The target is Bgt-50243, from Blumeria graminis.

Target sequence: MNRNFSFECPTGNEFTKAELLQKVLFAKQFIRPDKPDKQYPDRFVHFGYDIPGELWYYPMAEGPGPHDFVIFNINNRIVGVNSRVLSRPGDDIILPCKFTYVNW

Starting minibinder: SLREKLLAAIQSEFKEQREKMKKMADDDGIDTYQIKGKTEKFVPEELTEKELKKIIKILRKAIKTAKGDNSFYKKILKLFEEALKEQQQ

Co-folded model of the target and the binder:
Amino acid sequence: MNRNFSFECPTGNEFTKAELLQKVLFAKQFIRPDKPDKQYPDRFVHFGYDIPGELWYYPMAEGPGPHDFVIFNINNRIVGVNSRVLSRPGDDIILPCKFTYVNW
Amino acid sequence: SLREKLLAAIQSEFKEQREKMKKMADDDGIDTYQIKGKTEKFVPEELTEKELKKIIKILRKAIKTAKGDNSFYKKILKLFEEALKEQQQ
């Protein structure tokens, strides 16, 4: 049972299931549960998703500027995608991206 | 408040999407559940007029270029537009 999905973000970007899973597999190797630094992956606390365990987020693209982030759990499964739509000192503005079926 | 209205709109959207996602659960590498509670970092309590205008511009562009159903972004946009109107008065 392999269904395609994507997340469409308010930044104008869209990320397919494959792109997101590839990023999660890459990002998971850098998780440090005991002493995480301030680098990505970082603990995601912006929303209280109803899923057990810690949540992490990692940027989909490198570089400065607005970022879209994949949110994943300790089991390395996608929980969601969020966009930073505004950066401000000490406090970013984060909005969720919309889940869509690609072939429906 | 704007923050509370936004959280409610987001929770409603994820409840709807969760029903669709249940068919994809364990086999598709995704876990999506409803959002419970609120976080300190979701949306700050106060946004300036300039910040509201910038977010509104981003949302209007997203709605114009959206490939799929954009009703969620339209709902969120309306909330930011209402907040801007209140601040300007």

Nothing here is measured: every structure and every effect on binding is a computed prediction.

## Variant 1

Do the binder mutations F42L and Y73F strengthen its hold on the target?

Prediction: Yes, binding strengthens. In a binder loop, L42 rests against target F47, as F42 did. In helix 3, losing the Y73 hydroxyl removes hydrogen bonds to the backbone of target E8 and K98, but F73 lies against target E8, C9 and P10. This patch may prefer a plain ring, though either mutation could supply the gain. Both enter the parent sequence, the best design so far, from which each new variant is made and against which it is judged.

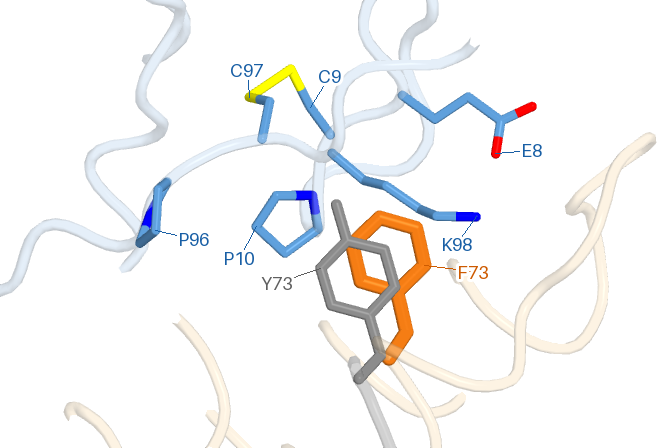
Y73F near target E8, C9 and P10, with the old side chain gray, the new one orange and target residues blue. Each close-up shows one of several predicted models, with close polar atoms joined by dashes; the description keeps to bonds found in a majority of the models.

## Variant 2

Can you say whether P44E with E51R raises, lowers or preserves binding?

Prediction: Lowers it greatly. No reliable bound structure emerges. In the parent sequence, loop residue P44 touches target R88, D91 and I93, while E51 in helix 2 forms a salt bridge with target R88. Losing the rigid proline and putting a positive charge beside that arginine could both hurt.

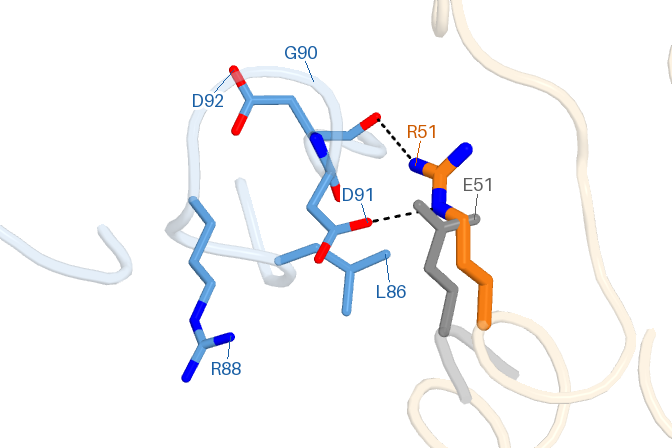
E51R near target L86, R88 and D91.

## Variant 3

Consider M21F, K41R and A62I. Do they raise, lower or preserve binding?

Prediction: They lower it sharply. Binder F21 reaches target Y101 as well as F99, R41 gains a salt bridge to target D91, and I62 keeps the contact with target P10. However, binder M24 loses target F5 and F99. The larger ring may displace this neighbor in helix 1, so added contacts need not mean a better fit.

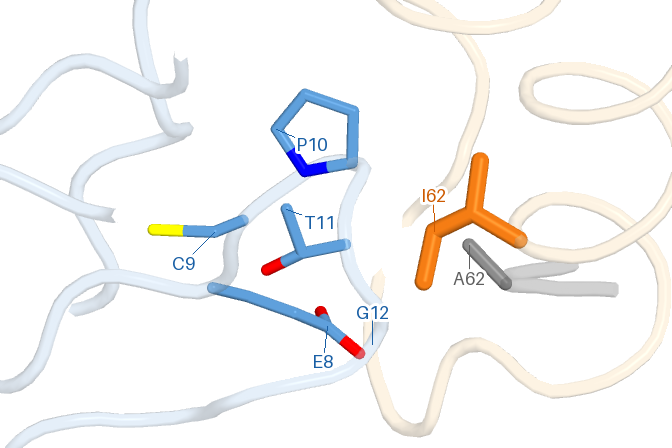
A62I beside target P10.

## Variant 4

Do D31R, K41A and F73Y tighten the binder's grip?

Prediction: No, binding gets weaker. Binder D31 forms a salt bridge with target R77 and hydrogen bonds with target N73 and I78. Arginine holds none of these, plausibly because like charges repel. Binder A41 touches target H46, and Y73 regains its backbone hydrogen bonds without rescuing the variant.

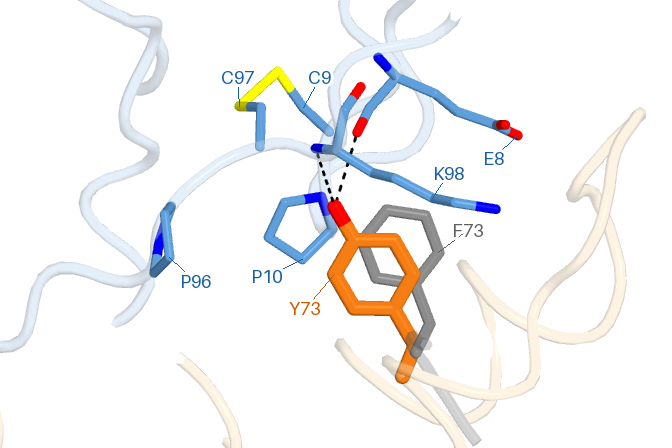
F73Y near target E8, P10 and K98.

## Variant 5

Is binding raised, lowered or preserved by F14K, Q34N and L59F?

Prediction: Lowered. Binder K14 touches target P96, where F14 has no stable contact, and F59 reaches target P10 and L95. But N34 loses the backbone hydrogen bond to target D50, and binder residues 30 and 31 lose hydrogen bonds too. A loosened loop may outweigh the new packing.

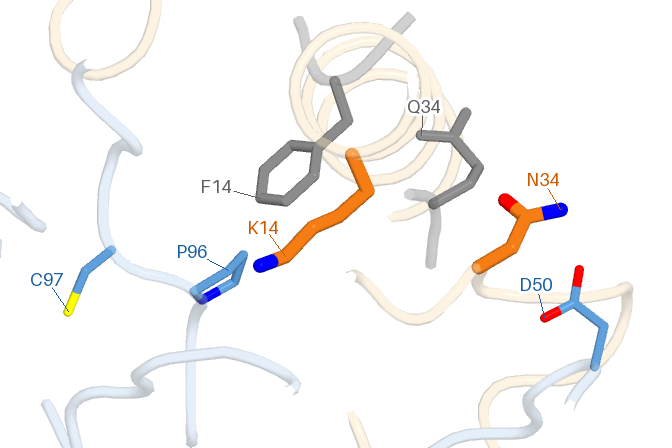
Q34N and F14K with target D50, P96 and C97.

## Variant 6

Take I10V, G29A and P44I. What happens to binding?

Prediction: It falls. Binder V10 still touches target P96. A29 keeps the backbone bond to target I78 and adds contacts with target F5 and L21. Binder I44, however, retains only target I93 of the proline's partners, and nearby E46 loses its backbone bond to target R88. Proline may be shaping this loop.

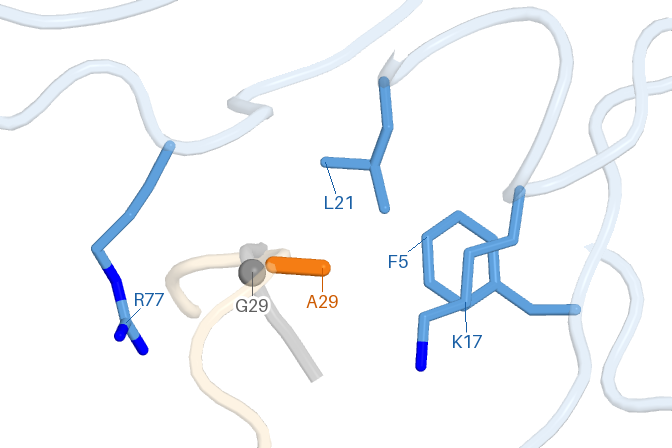
G29A near target F5 and L21.

## Variant 7

Do A25D, Q34N and T39M strengthen binding?

Prediction: No, it stays roughly where it was. Binder residue 25 trades a hydrogen bond with target R77 for one with the backbone of target M1, and M39 settles against target F47. This time N34 keeps its backbone bond to target D50, so asparagine need not break it. The parent sequence is unchanged.

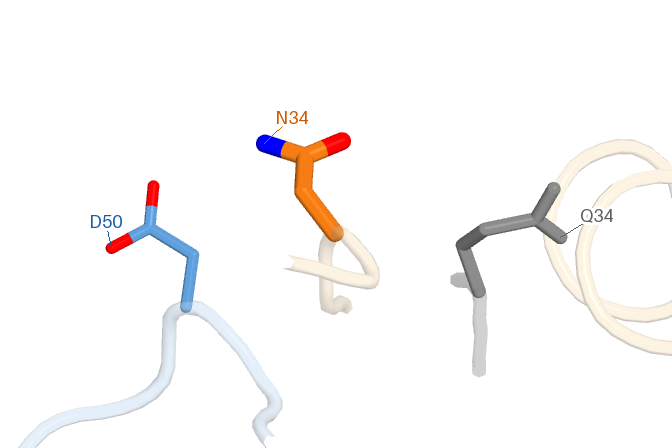
Q34N beside target D50, with the old binder laid onto the new pose.

## Variant 8

Would K23R, D28N and D69E raise, lower or preserve binding?

Prediction: They lower it. Binder R23 brings a positive charge close to target R3, and N28 replaces a salt bridge to target K17 with a hydrogen bond. Binder E69 keeps the salt bridge to target K98. A poorer charge match around target R3 and K17 is a plausible cause.

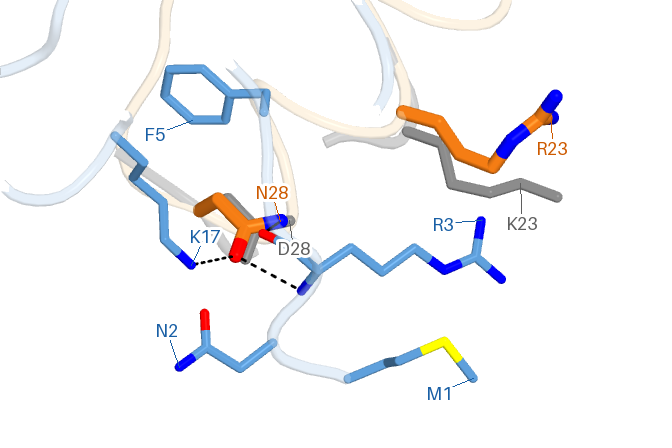
D28N and K23R near target R3, F5 and K17.

## Variant 9

Consider M21F with L47A. Does binding rise, fall or hold?

Prediction: It falls. Binder F21 shifts from target F99 to Y101, and M24 again loses target F5 and F99. In the later loop, binder A47 gives up leucine's contact with target I93. The repeated disturbance of M24 suggests that flexible methionine fits position 21 better than a ring.

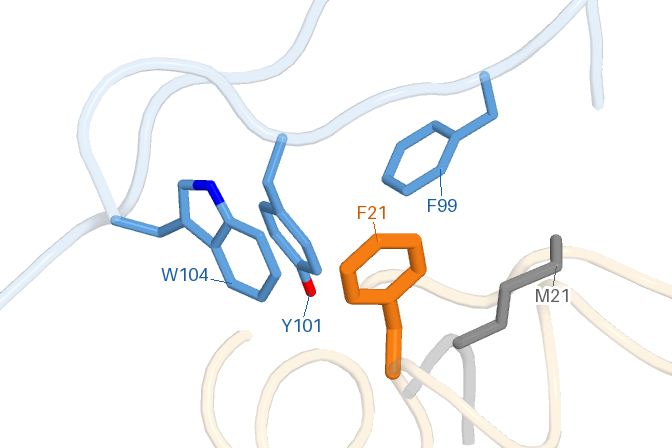
M21F near target F99 and Y101, with the old binder superimposed on the new pose.

## Variant 10

Do D28H and E51K improve the hold on the target?

Prediction: No, binding gets much weaker. Binder H28 keeps neither of aspartate's contacts, with target R3 and K17. Binder K51 leaves target L86 and R88 for a salt bridge with target D91. Both positive residues tried at 51 thus accompany large losses, although neither is tested alone.

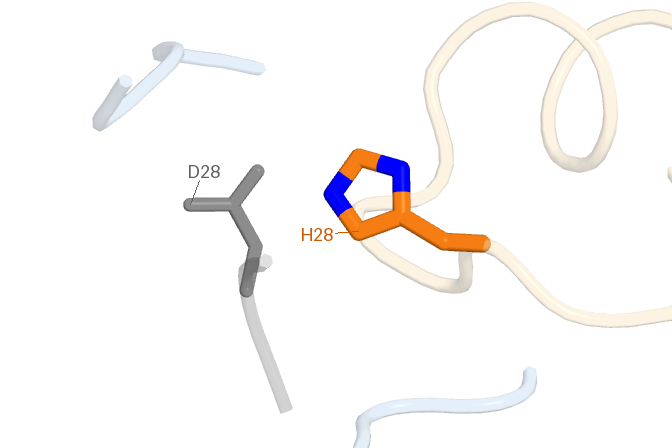
D28H, with the old binder laid onto the new pose and no target residue close enough to draw.

## Variant 11

Can you tell whether D28P, Q34G and T39S raise, lower or preserve binding?

Prediction: They preserve it, roughly. Binder P28 gives up the salt bridge to target K17, but its backbone and that of D27 bond to target R77, perhaps compensating. A charge at 28 therefore seems dispensable. Binder G34 keeps the backbone bond to target D50, and S39 bonds to the backbone of target H46. The parent sequence stays.

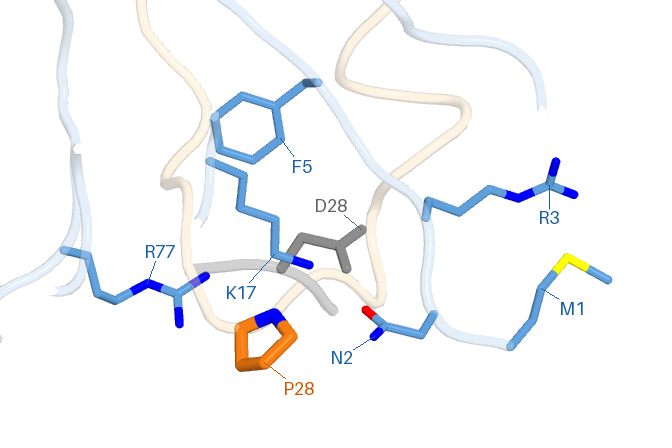
D28P near target R3, K17 and R77.

## Variant 12

Consider G29D, Y33K and E51Y. Do they raise, lower or preserve binding?

Prediction: They raise it. Binder D29 keeps the backbone bond to target I78, touches target L21 and takes over from D28 the salt bridge to target K17. Binder K33 lies against target D50 and I51, where tyrosine only grazed D50.

In helix 2, Y51 gives up the salt bridge to target R88 but spreads across target V85, L86, S87 and I93, hydrogen bonding to the backbone of V85 and I93. A ring with a polar tip seems well suited to hydrophobic side chains flanked by accessible backbone. The credit cannot be divided, and all three mutations join the parent sequence.

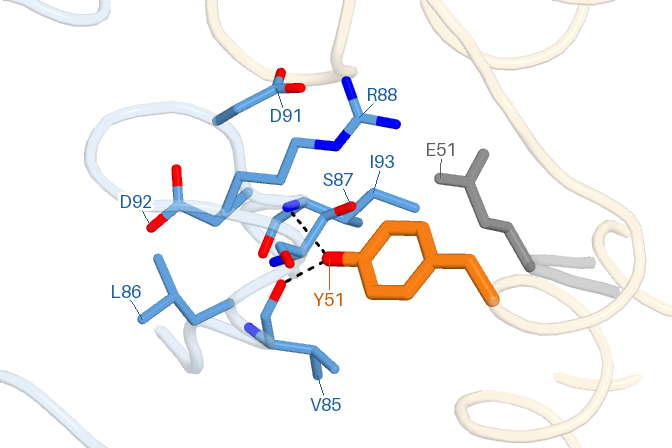
E51Y near target V85, L86, S87 and I93.

## Variant 13

Do D26Y, D29G and K36Q strengthen binding?

Prediction: No, it weakens greatly. Binder D26 and D29 form salt bridges with target R3 and K17, and neither replacement keeps a stable contact. Binder Q36 loses the backbone bond to target G48 and the packing on target Y49 and D50. Glycine at 29 bonded to target I78 in earlier designs, so the combination probably unseats the loop.

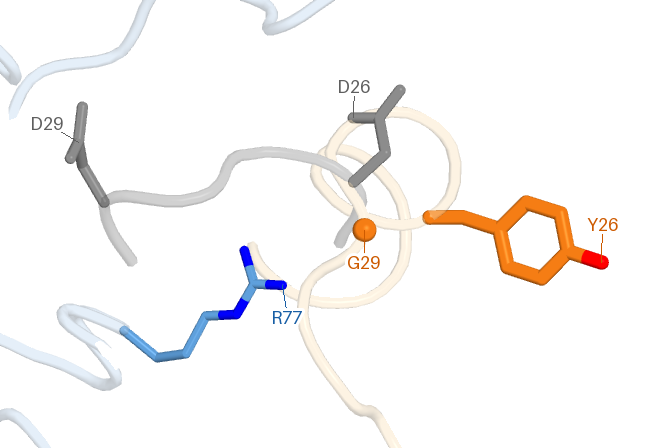
D29G and D26Y with target R77, the old binder overlaid on the new pose.

## Variant 14

Is binding raised, lowered or preserved by F14L and V43I?

Prediction: Lowered. In the current parent sequence, F14 of helix 1 nestles among target F47, N82, I94, L95 and P96. Leucine reaches only F47 and P96. Binder position 43 has little contact before or after, so an underfilled pocket is the likelier explanation.

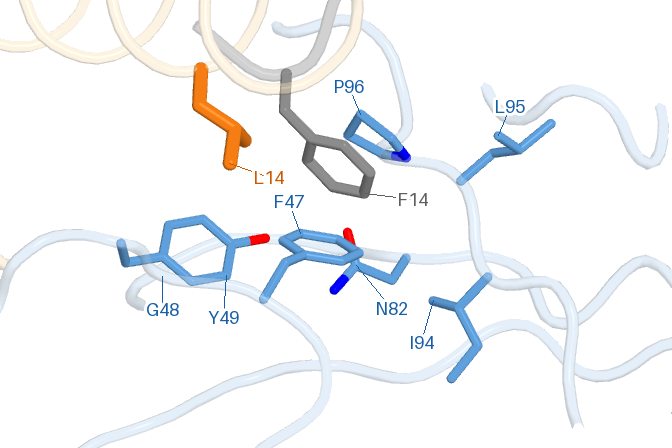
F14L among target F47, N82, I94, L95 and P96.

## Variant 15

Take M24F, I30L and L47V. What happens to binding?

Prediction: It is about the same. Binder F24 touches target R3, F5, F99 and Y101, as methionine did. L30 keeps target F5 and I78 and adds F99, while V47 loses only a marginal contact with target I93. This aromatic patch appears to accept several hydrophobic shapes. These mutations are not carried forward.

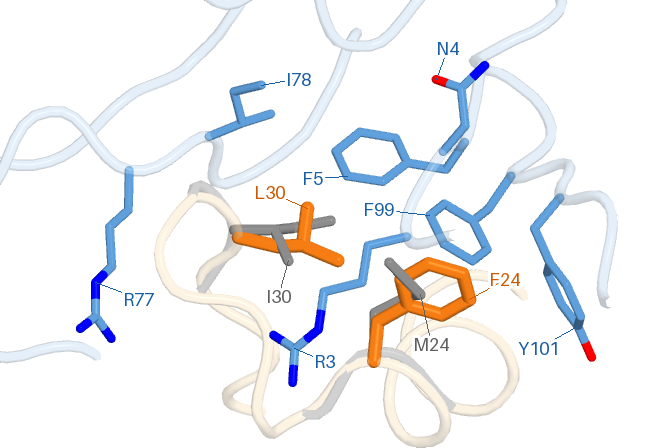
M24F and I30L near target F5, I78, F99 and Y101.

## Variant 16

Do D31E, P44I and I58Q tighten binding?

Prediction: No, it gets far weaker, and the model finds no dependable complex. In the parent sequence, D31 bonds to target N73 and I78, P44 rests on target D91, D92 and I93, and I58 touches target P66 and V85. A longer acid, a lost proline and a polar group on a hydrophobic patch could each contribute.

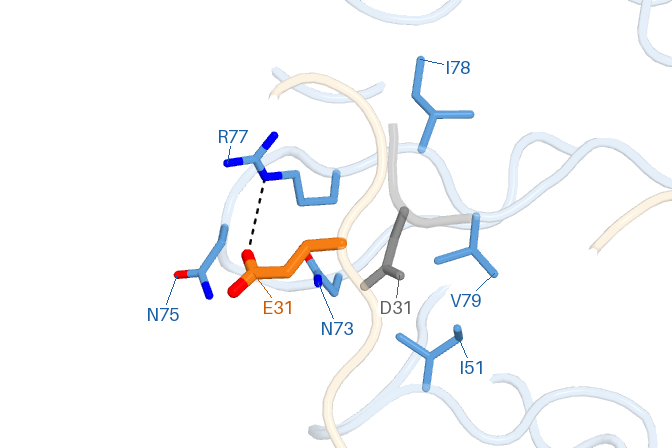
D31E near target I51, N73 and I78.

## Variant 17

Would E13I, K36R and L42W raise, lower or preserve binding?

Prediction: They roughly preserve it. Binder I13 gains contact with target P96. R36 keeps the backbone bond to target G48 and adds a bond to the backbone of target Y49. W42, like leucine, touches target F47 and I94 and pairs with the I94 backbone. With these anchors intact, larger side chains seem tolerated. The parent sequence stands.

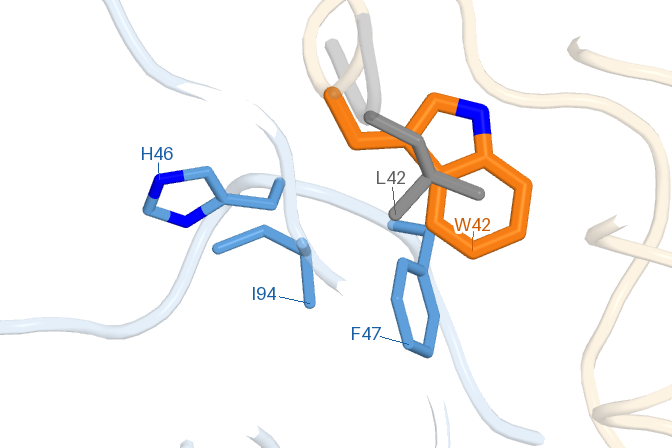
L42W beside target H46, F47 and I94.

## The best design

Variant 12 is the best overall, carrying F42L, Y73F, G29D, Y33K and E51Y, and is predicted to bind far better than the starting design.

Final sequence: SLREKLLAAIQSEFKEQREKMKKMADDDDIDTKQIKGKTEKLVPEELTEKYLKKIIKILRKAIKTAKGDNSFFKKILKLFEEALKEQQQ

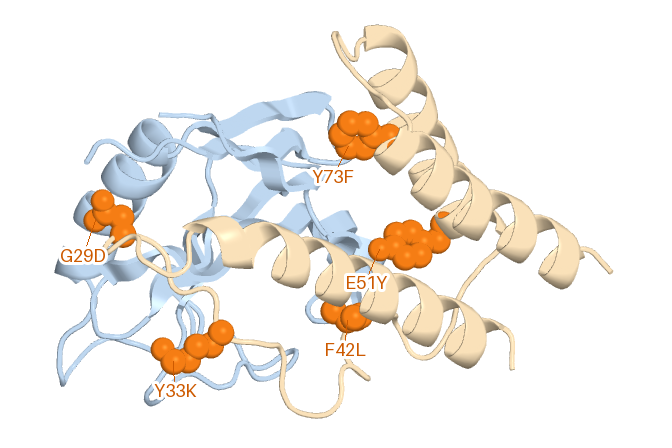
The final complex, with the target pale blue, the binder pale orange and side chains that differ from the start as orange spheres.

## What the target wants

The predictions favor hydrophobic packing from all three binder helices. Position 14 prefers phenylalanine for the pocket around target F47 and P96. Methionine at 21 and a large hydrophobic residue at 24 cover the patch around target F99. Tyrosine at 51 and isoleucine at 58 meet target V85 and its surroundings, and phenylalanine at 73 covers target E8 to P10.

In the binder loops, they favor aspartates at 26 and 29 facing target R3 and K17, aspartate at 31 beside target N73, and proline at 44. Backbone hydrogen bonds run from binder 29 and 31 to target I78, 34 to D50, 36 to G48 and 42 to I94. Positions 34, 39 and 42 appear to tolerate varied side chains, and 36 accepts lysine or arginine.

The predictions disfavor positive charge at binder 31 or 51, phenylalanine at 21, and replacing F14, D31 or P44. Since every variant combines mutations, these preferences remain inferences, firmest where a pattern recurs.